Side-chain preferences of a minibinder against a Dickeya methyltransferase

A protein surface that mixes small nonpolar side chains with carboxylates and exposed backbone poses an awkward chemical problem. A binder must cover the nonpolar atoms without stripping water from polar groups that it cannot supply with new partners. The site considered here, on the methylated-DNA--protein-cysteine methyltransferase of Dickeya, had this mixed character, and variants of a 94-residue minibinder were compared against it. All structures and outcomes were computed rather than measured, with each effect resting on a structure prediction model's score for the interface.

The target sequence was: MATQQLDCPDSFPWRYADVTAADGCVTSVLFSNEQKPTRPDAVTQACCQQLQAYFAGQRTTFDLPLHQDATPFRRQVYARLLDIGYGVTRTYQQIAAAVGNPNGSRAVGMASSKNQISIIVPCHRVIATSGALTGYAGGLATKQWLLEHERRYAVSTATMSATIGAGADADAAPAGNRPL

The starting binder sequence was: LFSASARGDPGDGIRRRYEVRYVVDGEEVVARATVLFQPIPDGYKFFIILKDGDDSALVDGTMKDQSPEQTVKATVRTTGDKWSEIDVHLRRLD

Predicted structure:
Amino acid sequence: MATQQLDCPDSFPWRYADVTAADGCVTSVLFSNEQKPTRPDAVTQACCQQLQAYFAGQRTTFDLPLHQDATPFRRQVYARLLDIGYGVTRTYQQIAAAVGNPNGSRAVGMASSKNQISIIVPCHRVIATSGALTGYAGGLATKQWLLEHERRYAVSTATMSATIGAGADADAAPAGNRPL
Amino acid sequence: LFSASARGDPGDGIRRRYEVRYVVDGEEVVARATVLFQPIPDGYKFFIILKDGDDSALVDGTMKDQSPEQTVKATVRTTGDKWSEIDVHLRRLD
């Protein structure tokens, strides 16, 4: 089992992203505030490098072998989460319908909260129909930070030169709020 | 096996044994390894983990198909933050 920590940006609600790999796959990305001894390998190093580029706004997709233990239903949910593009959201009901259980929005919420591979399996991209943020293993401030981060960097090329000081996106909840 | 994203299709999560051959920093690496394939719309992502004691390398890239023998562009990453984009020769063993 290999482990590695990545320093998160100062504005992120957690100091570290804790990466675990086993059997040649990333098995978890979780957040913590405590520095830990680590035993890195090539998989944890690739994961940390890709997460670092994600935090810098330089990477929108991940090329990593993933595995987490899950029930068949949870595996279906995570597969549909991986289909959600960078800077895009889906509702719990949309995911429930996509896994063939259109009345299963609460079960999708539970499956999402049990996700062990934060960011890379993008459970932060699933929101309530109202647009409200509900349930996230790293806390709601973390979910808000990730969504605002992706919205900021998904903005068109025409806004890059002028917009660092504008924290607002046209179709989102009030922009410019920092995660707590 | 494969990530949760690979579980939607019975043929998606394929592990096969290959001879892996490449050159990095003037040194040839030849190894037998399991290749993990993840389907994508136009082919496959592939991942190979090579281990030698405490050292490891991750070889990854894309390919159109699982041909029994081919050379593909891949990224090779080793412990110690070294990486290279190189040609990797793959020959199926099974």

In the starting model, the binder's third and fourth strands lay against target Gly24, the helical residues Ala42 and Val43, and the loop from Asp63 to Pro65. A binder loop reached target Asp41, Gln45 and Gln49. Each candidate carried one change to the baseline, meaning the best design up to that point, and was judged against it.

The first candidate carried Leu58Val, in the fourth strand, where leucine rested against target Ala42. The result was a large predicted loss, and leucine was retained. The variant could not be placed on the target with confidence, so its contacts were unknown. Valine is shorter and branches closer to the backbone, and it may have failed to reach the surface that leucine covered.

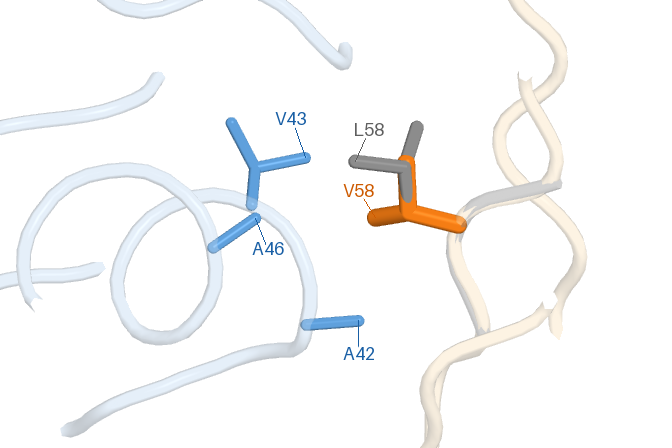
Leu58Val is laid onto the earlier design's pose near target Ala42, Val43 and Ala46, with the old side chain in gray, the new one in orange and target residues in blue. These views use one predicted model apiece and draw its polar contacts as dashes; the text goes by what most predictions agree on, which may be fewer bonds.

Ala4Pro altered a residue of the binder's first helix that had no consistent contact with the target. This candidate scored about level with the baseline and was not kept. The pose shifted, but proline found no partner either. Although proline disrupts the middle of a helix, it is often tolerated in the first turn, which may have applied here.

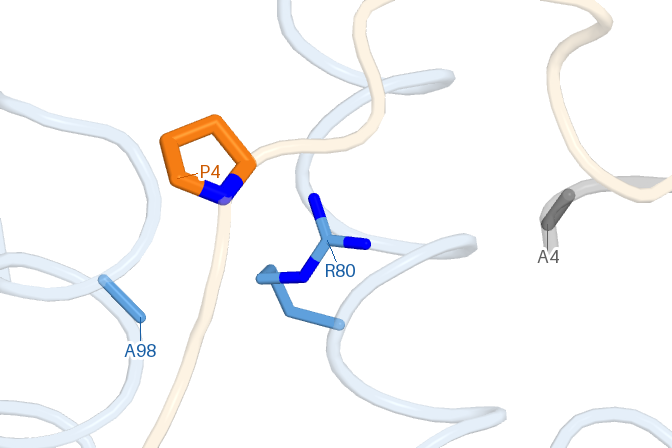
Ala4Pro is shown with target Arg80 and Ala98, with the old binder laid onto the new pose.

Gly80Asp replaced a loop glycine whose backbone formed a hydrogen bond with target Gln45. The candidate was superior by the score and became the baseline. The binder settled differently, and Asp80 made no lasting contact with the target, so the contacts did not explain the gain. An effect on the loop's conformation was possible, since aspartate allows less backbone freedom than glycine.

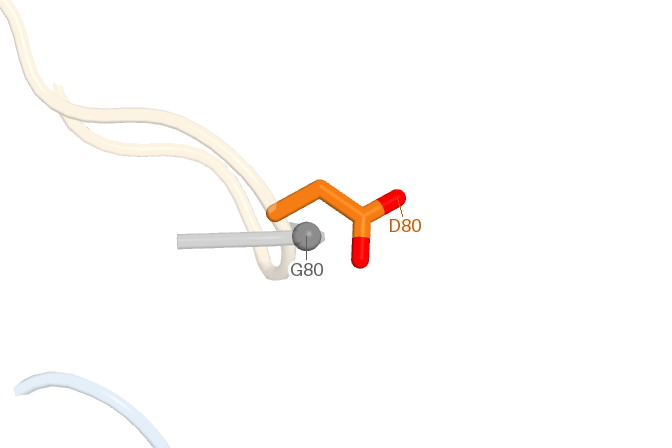
Gly80Asp is shown with the old binder laid onto the new pose and no target residue near enough to draw.

In the third strand, Ile49Tyr replaced a side chain that lay against target Gly24 and Val43. This candidate was predicted to bind much more tightly, and Tyr49 was carried forward alongside Asp80. Tyrosine preserved that packing and added a hydrogen bond to target Asp41. As the pose adjusted, binder Leu58 reached target Pro65, while binder Thr79 parted from Asp41. Tyrosine probably suited this spot because its ring could cover nonpolar surface while presenting a hydroxyl to the adjacent carboxylate.

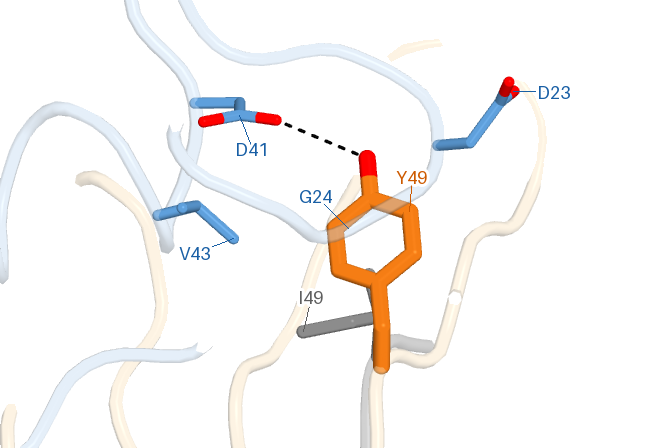
Ile49Tyr is shown with target Asp23, Gly24, Asp41 and Val43.

Pro10Phe changed a loop residue that only grazed target Leu66, His67 and Arg75. Predicted binding was essentially unchanged, and proline stayed. In a shifted pose, the phenyl ring lay against Arg75, but binder Asp9 lost its salt bridge to that arginine. The two effects may have cancelled, or both may have been minor.

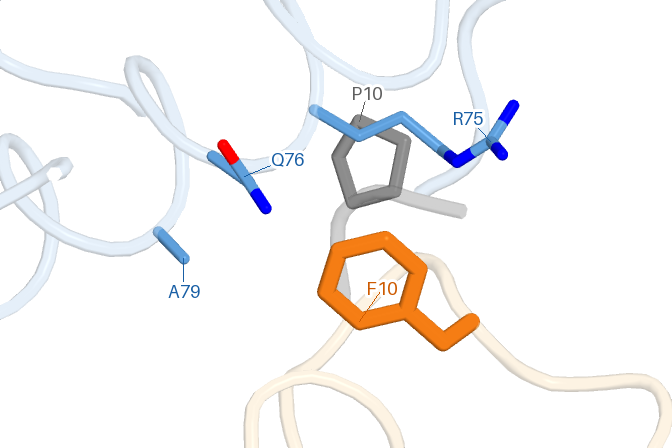
Pro10Phe is shown with target Arg75, Gln76 and Ala79, with the old binder laid onto the new pose.

Leu58Tyr returned to the fourth-strand leucine, which by then touched target Val43 and Pro65. The candidate scored far below the baseline and was set aside. Tyrosine contacted target Ala42, Val43, Ala46 and Pro65 and formed a hydrogen bond to the backbone of Asp63. However, the binder moved, and its Asp9 lost both packing and charge pairing with target Arg75. The larger ring seemed to fit only at the expense of the wider interface. Together with the valine result, this suggested a narrow tolerance for size and shape at position 58.

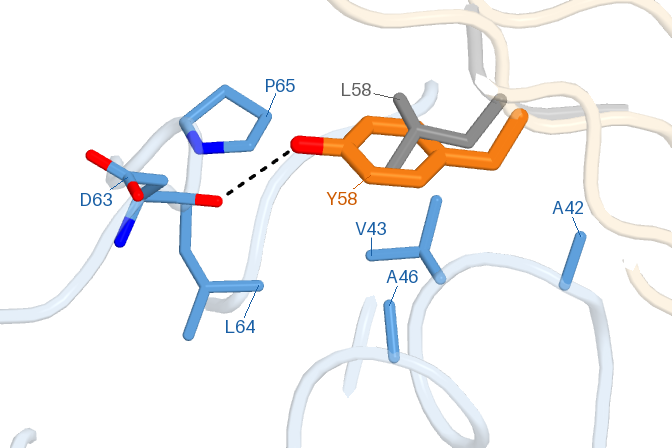
Leu58Tyr is shown with target Ala42, Val43, Ala46, Asp63, Leu64 and Pro65.

Tyr49Lys exchanged the tyrosine that covered target Gly24 and Val43 and donated a hydrogen bond to Asp41. It gave a much poorer predicted binder, so tyrosine remained. Lysine still touched Gly24 and Val43 and formed a salt bridge with Asp41. In the altered pose, binder Asp12 bonded to target His67 and binder Thr79 regained Asp41, but binder Leu58 left target Pro65. An exposed charge pair on a flexible chain was apparently no substitute for the broad, rigid ring.

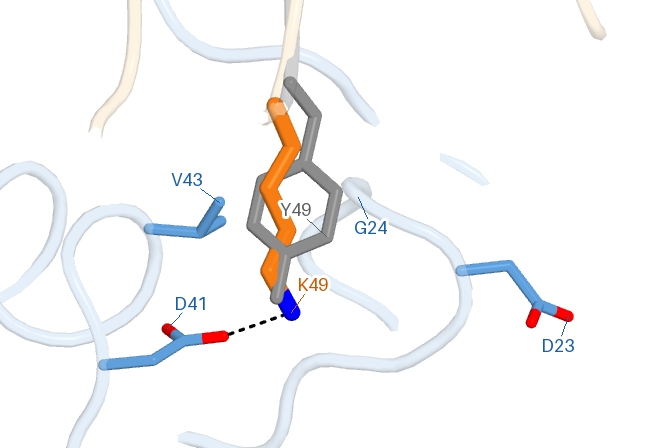
Tyr49Lys is shown beside target Asp23, Gly24, Asp41 and Val43.

Lys45Val affected a third-strand lysine that formed a salt bridge with target Asp63 and a hydrogen bond to the backbone of Phe62. A large predicted loss followed, and the change was dropped. Valine had no stable contact with the target. The binder also shifted, bringing its Pro10 against target Ala79 and breaking the salt bridge between its Asp9 and target Arg75. The likely cause of the loss was removal of an amino group that could satisfy a carboxylate and a backbone carbonyl together.

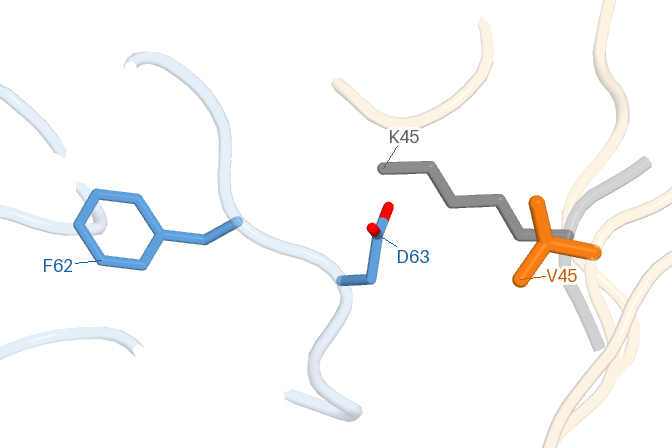
Lys45Val is shown with target Phe62 and Asp63.

Near the binder's amino terminus, Phe2Trp enlarged a loop residue with no regular partner on the target. The candidate was comparable to the baseline by the score and was not adopted. Tryptophan likewise stayed unengaged, although binder Thr79 again touched target Asp41. Extra aromatic surface presumably offered little where there was nothing to cover.

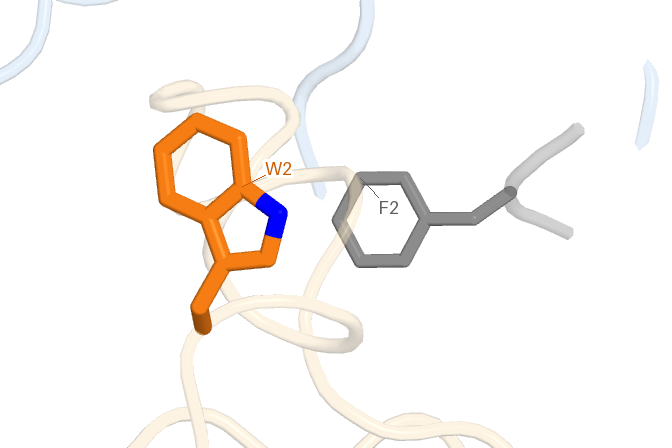
Phe2Trp is shown with the old binder laid onto the new pose and no target residue within drawing range.

Ser3Asn changed the neighbouring residue in the first helix, which also lacked a persistent target contact. There was no appreciable predicted gain or loss, and the baseline stood. The pose moved, but asparagine formed no steady interaction with the target, consistent with a position outside the interface.

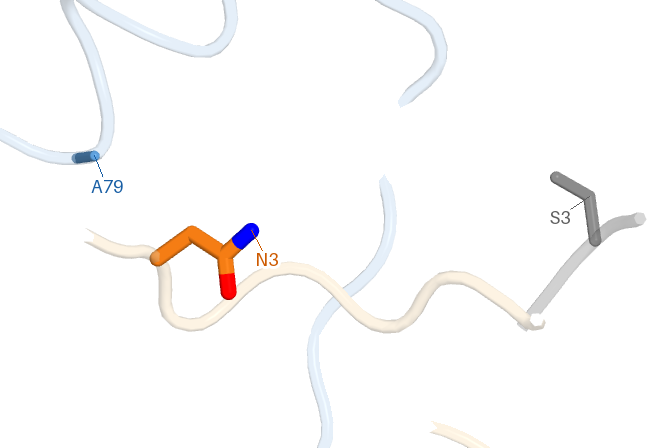
Ser3Asn is shown with target Ala79, with the old binder laid onto the new pose.

Arg7Ala removed a long, charged side chain from the same helix, where it had not reliably touched the target. This candidate scored about the same as the baseline, which was retained. Alanine was equally uninvolved. With a shift in pose, hydrogen bonds appeared between binder Asp12 and target His67 and between binder Arg77 and target Gln49, without evident net benefit. The charge at position 7 therefore seemed dispensable.

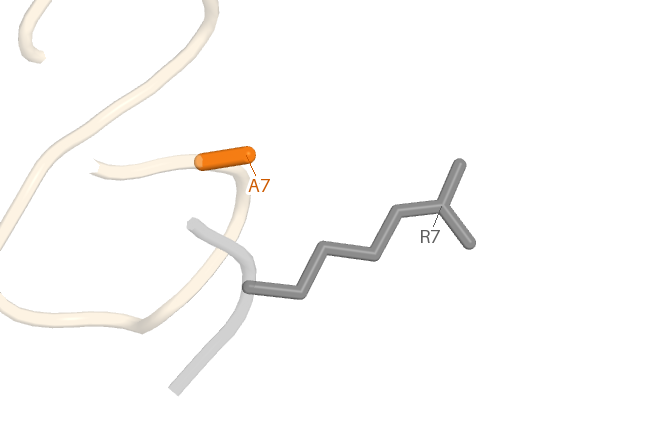
Arg7Ala is shown with the old binder laid onto the new pose and no target residue close enough to appear.

Phe47Ile replaced a third-strand ring that lay across target Asp63, Leu64 and Pro65. The candidate was far inferior by the score, and phenylalanine was kept. No reliable arrangement of the complex emerged, leaving no new contacts to interpret. Because isoleucine is also hydrophobic, the loss suggested that the reach and flat face of the ring mattered against this loop.

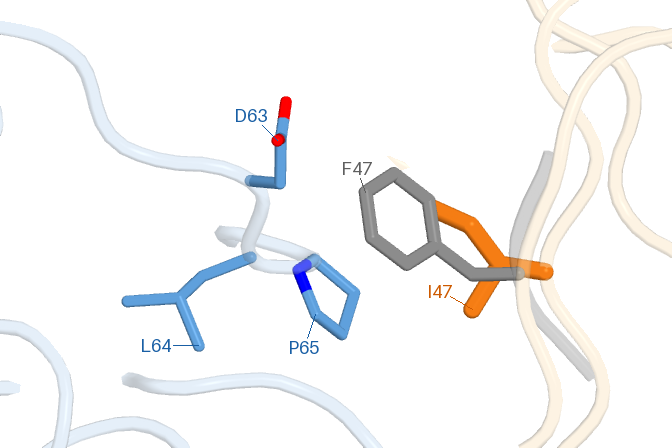
Phe47Ile is shown with target Asp63, Leu64 and Pro65.

In the fourth strand, Ser56His changed a serine that formed a hydrogen bond with the backbone of target Ala42. The variant was predicted to bind much more weakly and was discarded. Histidine leaned on target Asp41 without reproducing that bond, and the displaced binder lost the contact between its Leu58 and target Pro65. A small hydroxyl could probably approach the target backbone where an imidazole ring could not.

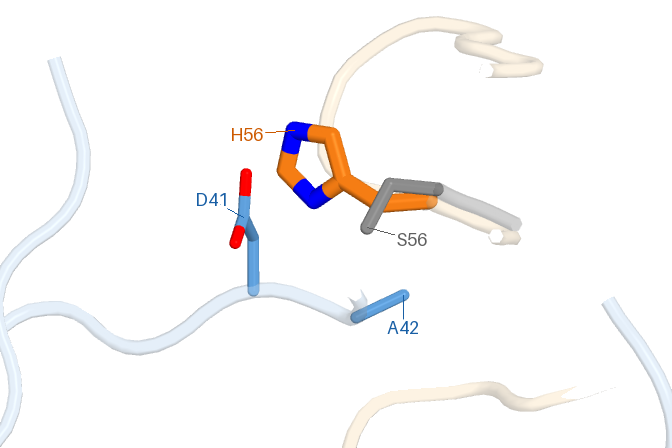
Ser56His is shown with target Asp41 and Ala42.

Tyr49Ser placed a short hydroxyl side chain where tyrosine spanned target Gly24, Val43 and Asp41. It scored below the baseline, and tyrosine again stayed. Serine touched only Gly24, apparently being too short for the others, while binder Thr79 met target Asp41 in the shifted pose. The loss was milder than with lysine, a difference the contacts did not explain. Still, isoleucine, lysine and serine all ranked beneath tyrosine, which pointed to the value of combining a ring with a hydrogen-bond donor.

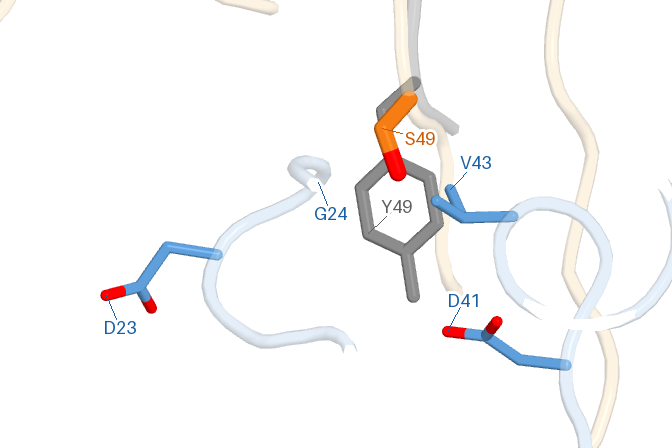
Tyr49Ser is shown near target Asp23, Gly24, Asp41 and Val43.

Asp9Tyr altered the loop aspartate that lay against target Arg75 and paired with its charge. The outcome was a predicted loss, so aspartate was retained. The pose changed, and tyrosine instead touched target Gln68, Tyr78 and Leu82, with hydrogen bonds to the side chain and backbone of Gln68. These interactions seemingly failed to repay the move away from Arg75. The salt bridge alone was an uncertain explanation, since Pro10Phe had broken it at no clear cost.

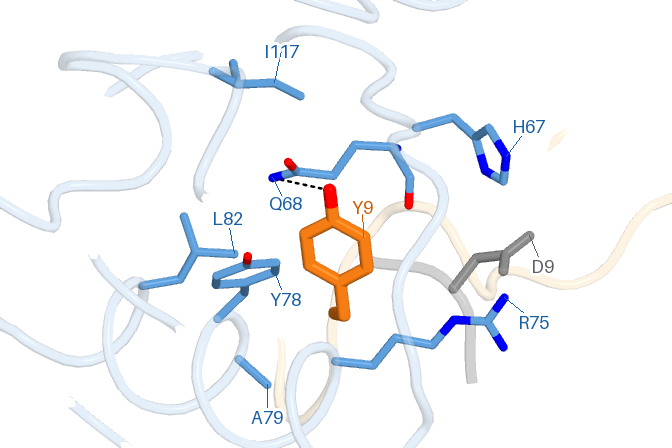
Asp9Tyr is shown with target residues including Gln68, Arg75, Tyr78 and Leu82, with the old binder laid onto the new pose.

Arg77Val shortened a fifth-strand residue that rested on target Ala46. This candidate was a better predicted binder and became the baseline. Valine lay against both Gln45 and Ala46 of the target helix. The accompanying shift restored binder Thr79 to target Asp41, although it also brought binder Asp60 near the like charge of target Asp63. Valine favors strand conformations, and its compact nonpolar shape may have fitted the helix better than a flexible arginine.

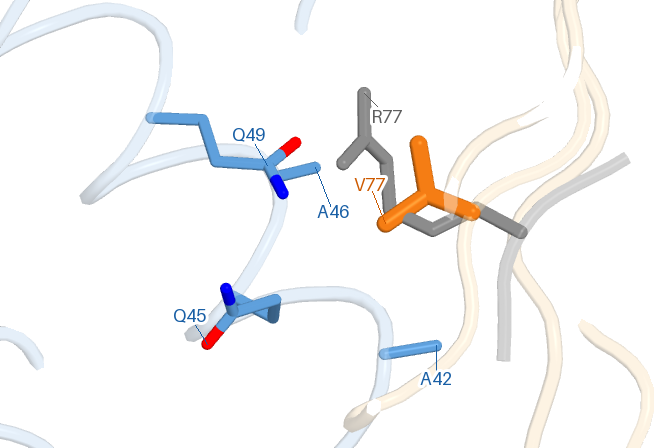
Arg77Val is shown with target Ala42, Gln45, Ala46 and Gln49.

The best design overall thus combined Gly80Asp, Ile49Tyr and Arg77Val. It scored far above the starting design, and its interface was predicted with confidence.

Its sequence was: LFSASARGDPGDGIRRRYEVRYVVDGEEVVARATVLFQPIPDGYKFFIYLKDGDDSALVDGTMKDQSPEQTVKATVVTTDDKWSEIDVHLRRLD

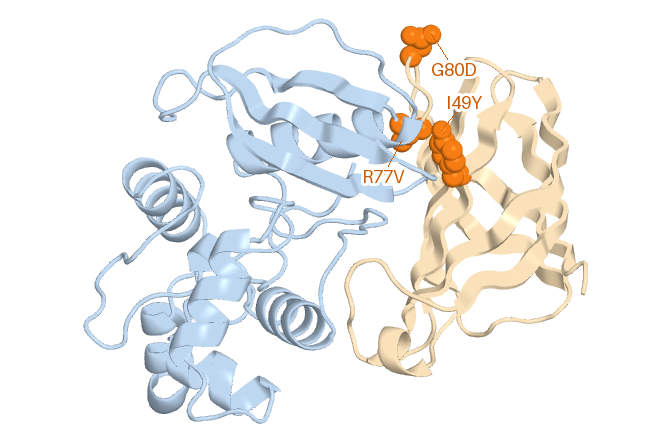
The whole final complex is shown with the target in pale blue, the binder in pale orange and the side chains that differ from the start as orange spheres.

Taken together, the predictions favored an interface carried by binder positions 45, 47, 49, 56 and 58. On the third strand, they favored lysine at 45 for target Asp63 and the Phe62 backbone, an aromatic ring at 47 over the loop from Asp63 to Pro65, and tyrosine at 49 to cover Gly24 and Val43 while bonding to Asp41. On the fourth, they favored a small hydroxyl at 56 for the backbone of target Ala42, and a medium-sized aliphatic side chain, leucine, at 58 against Ala42, Val43 and Pro65.

Around this core, the preferred binder residues were valine at 77 against the target helix, aspartate at 9 beside target Arg75, and aspartate at 80 despite its lack of a steady contact. Binder Asp54 paired with target Arg39 in the final model, but neither that salt bridge nor the possible repulsion at binder Asp60 was tested. The changes tried at binder positions 2, 3, 4, 7 and 10 made little difference. The predictions argued against removing the lysine at 45, giving up the rings at 47 and 49, adding bulk at 56, or making 58 either smaller or larger, even when the replacement offered a new salt bridge or hydrogen bond.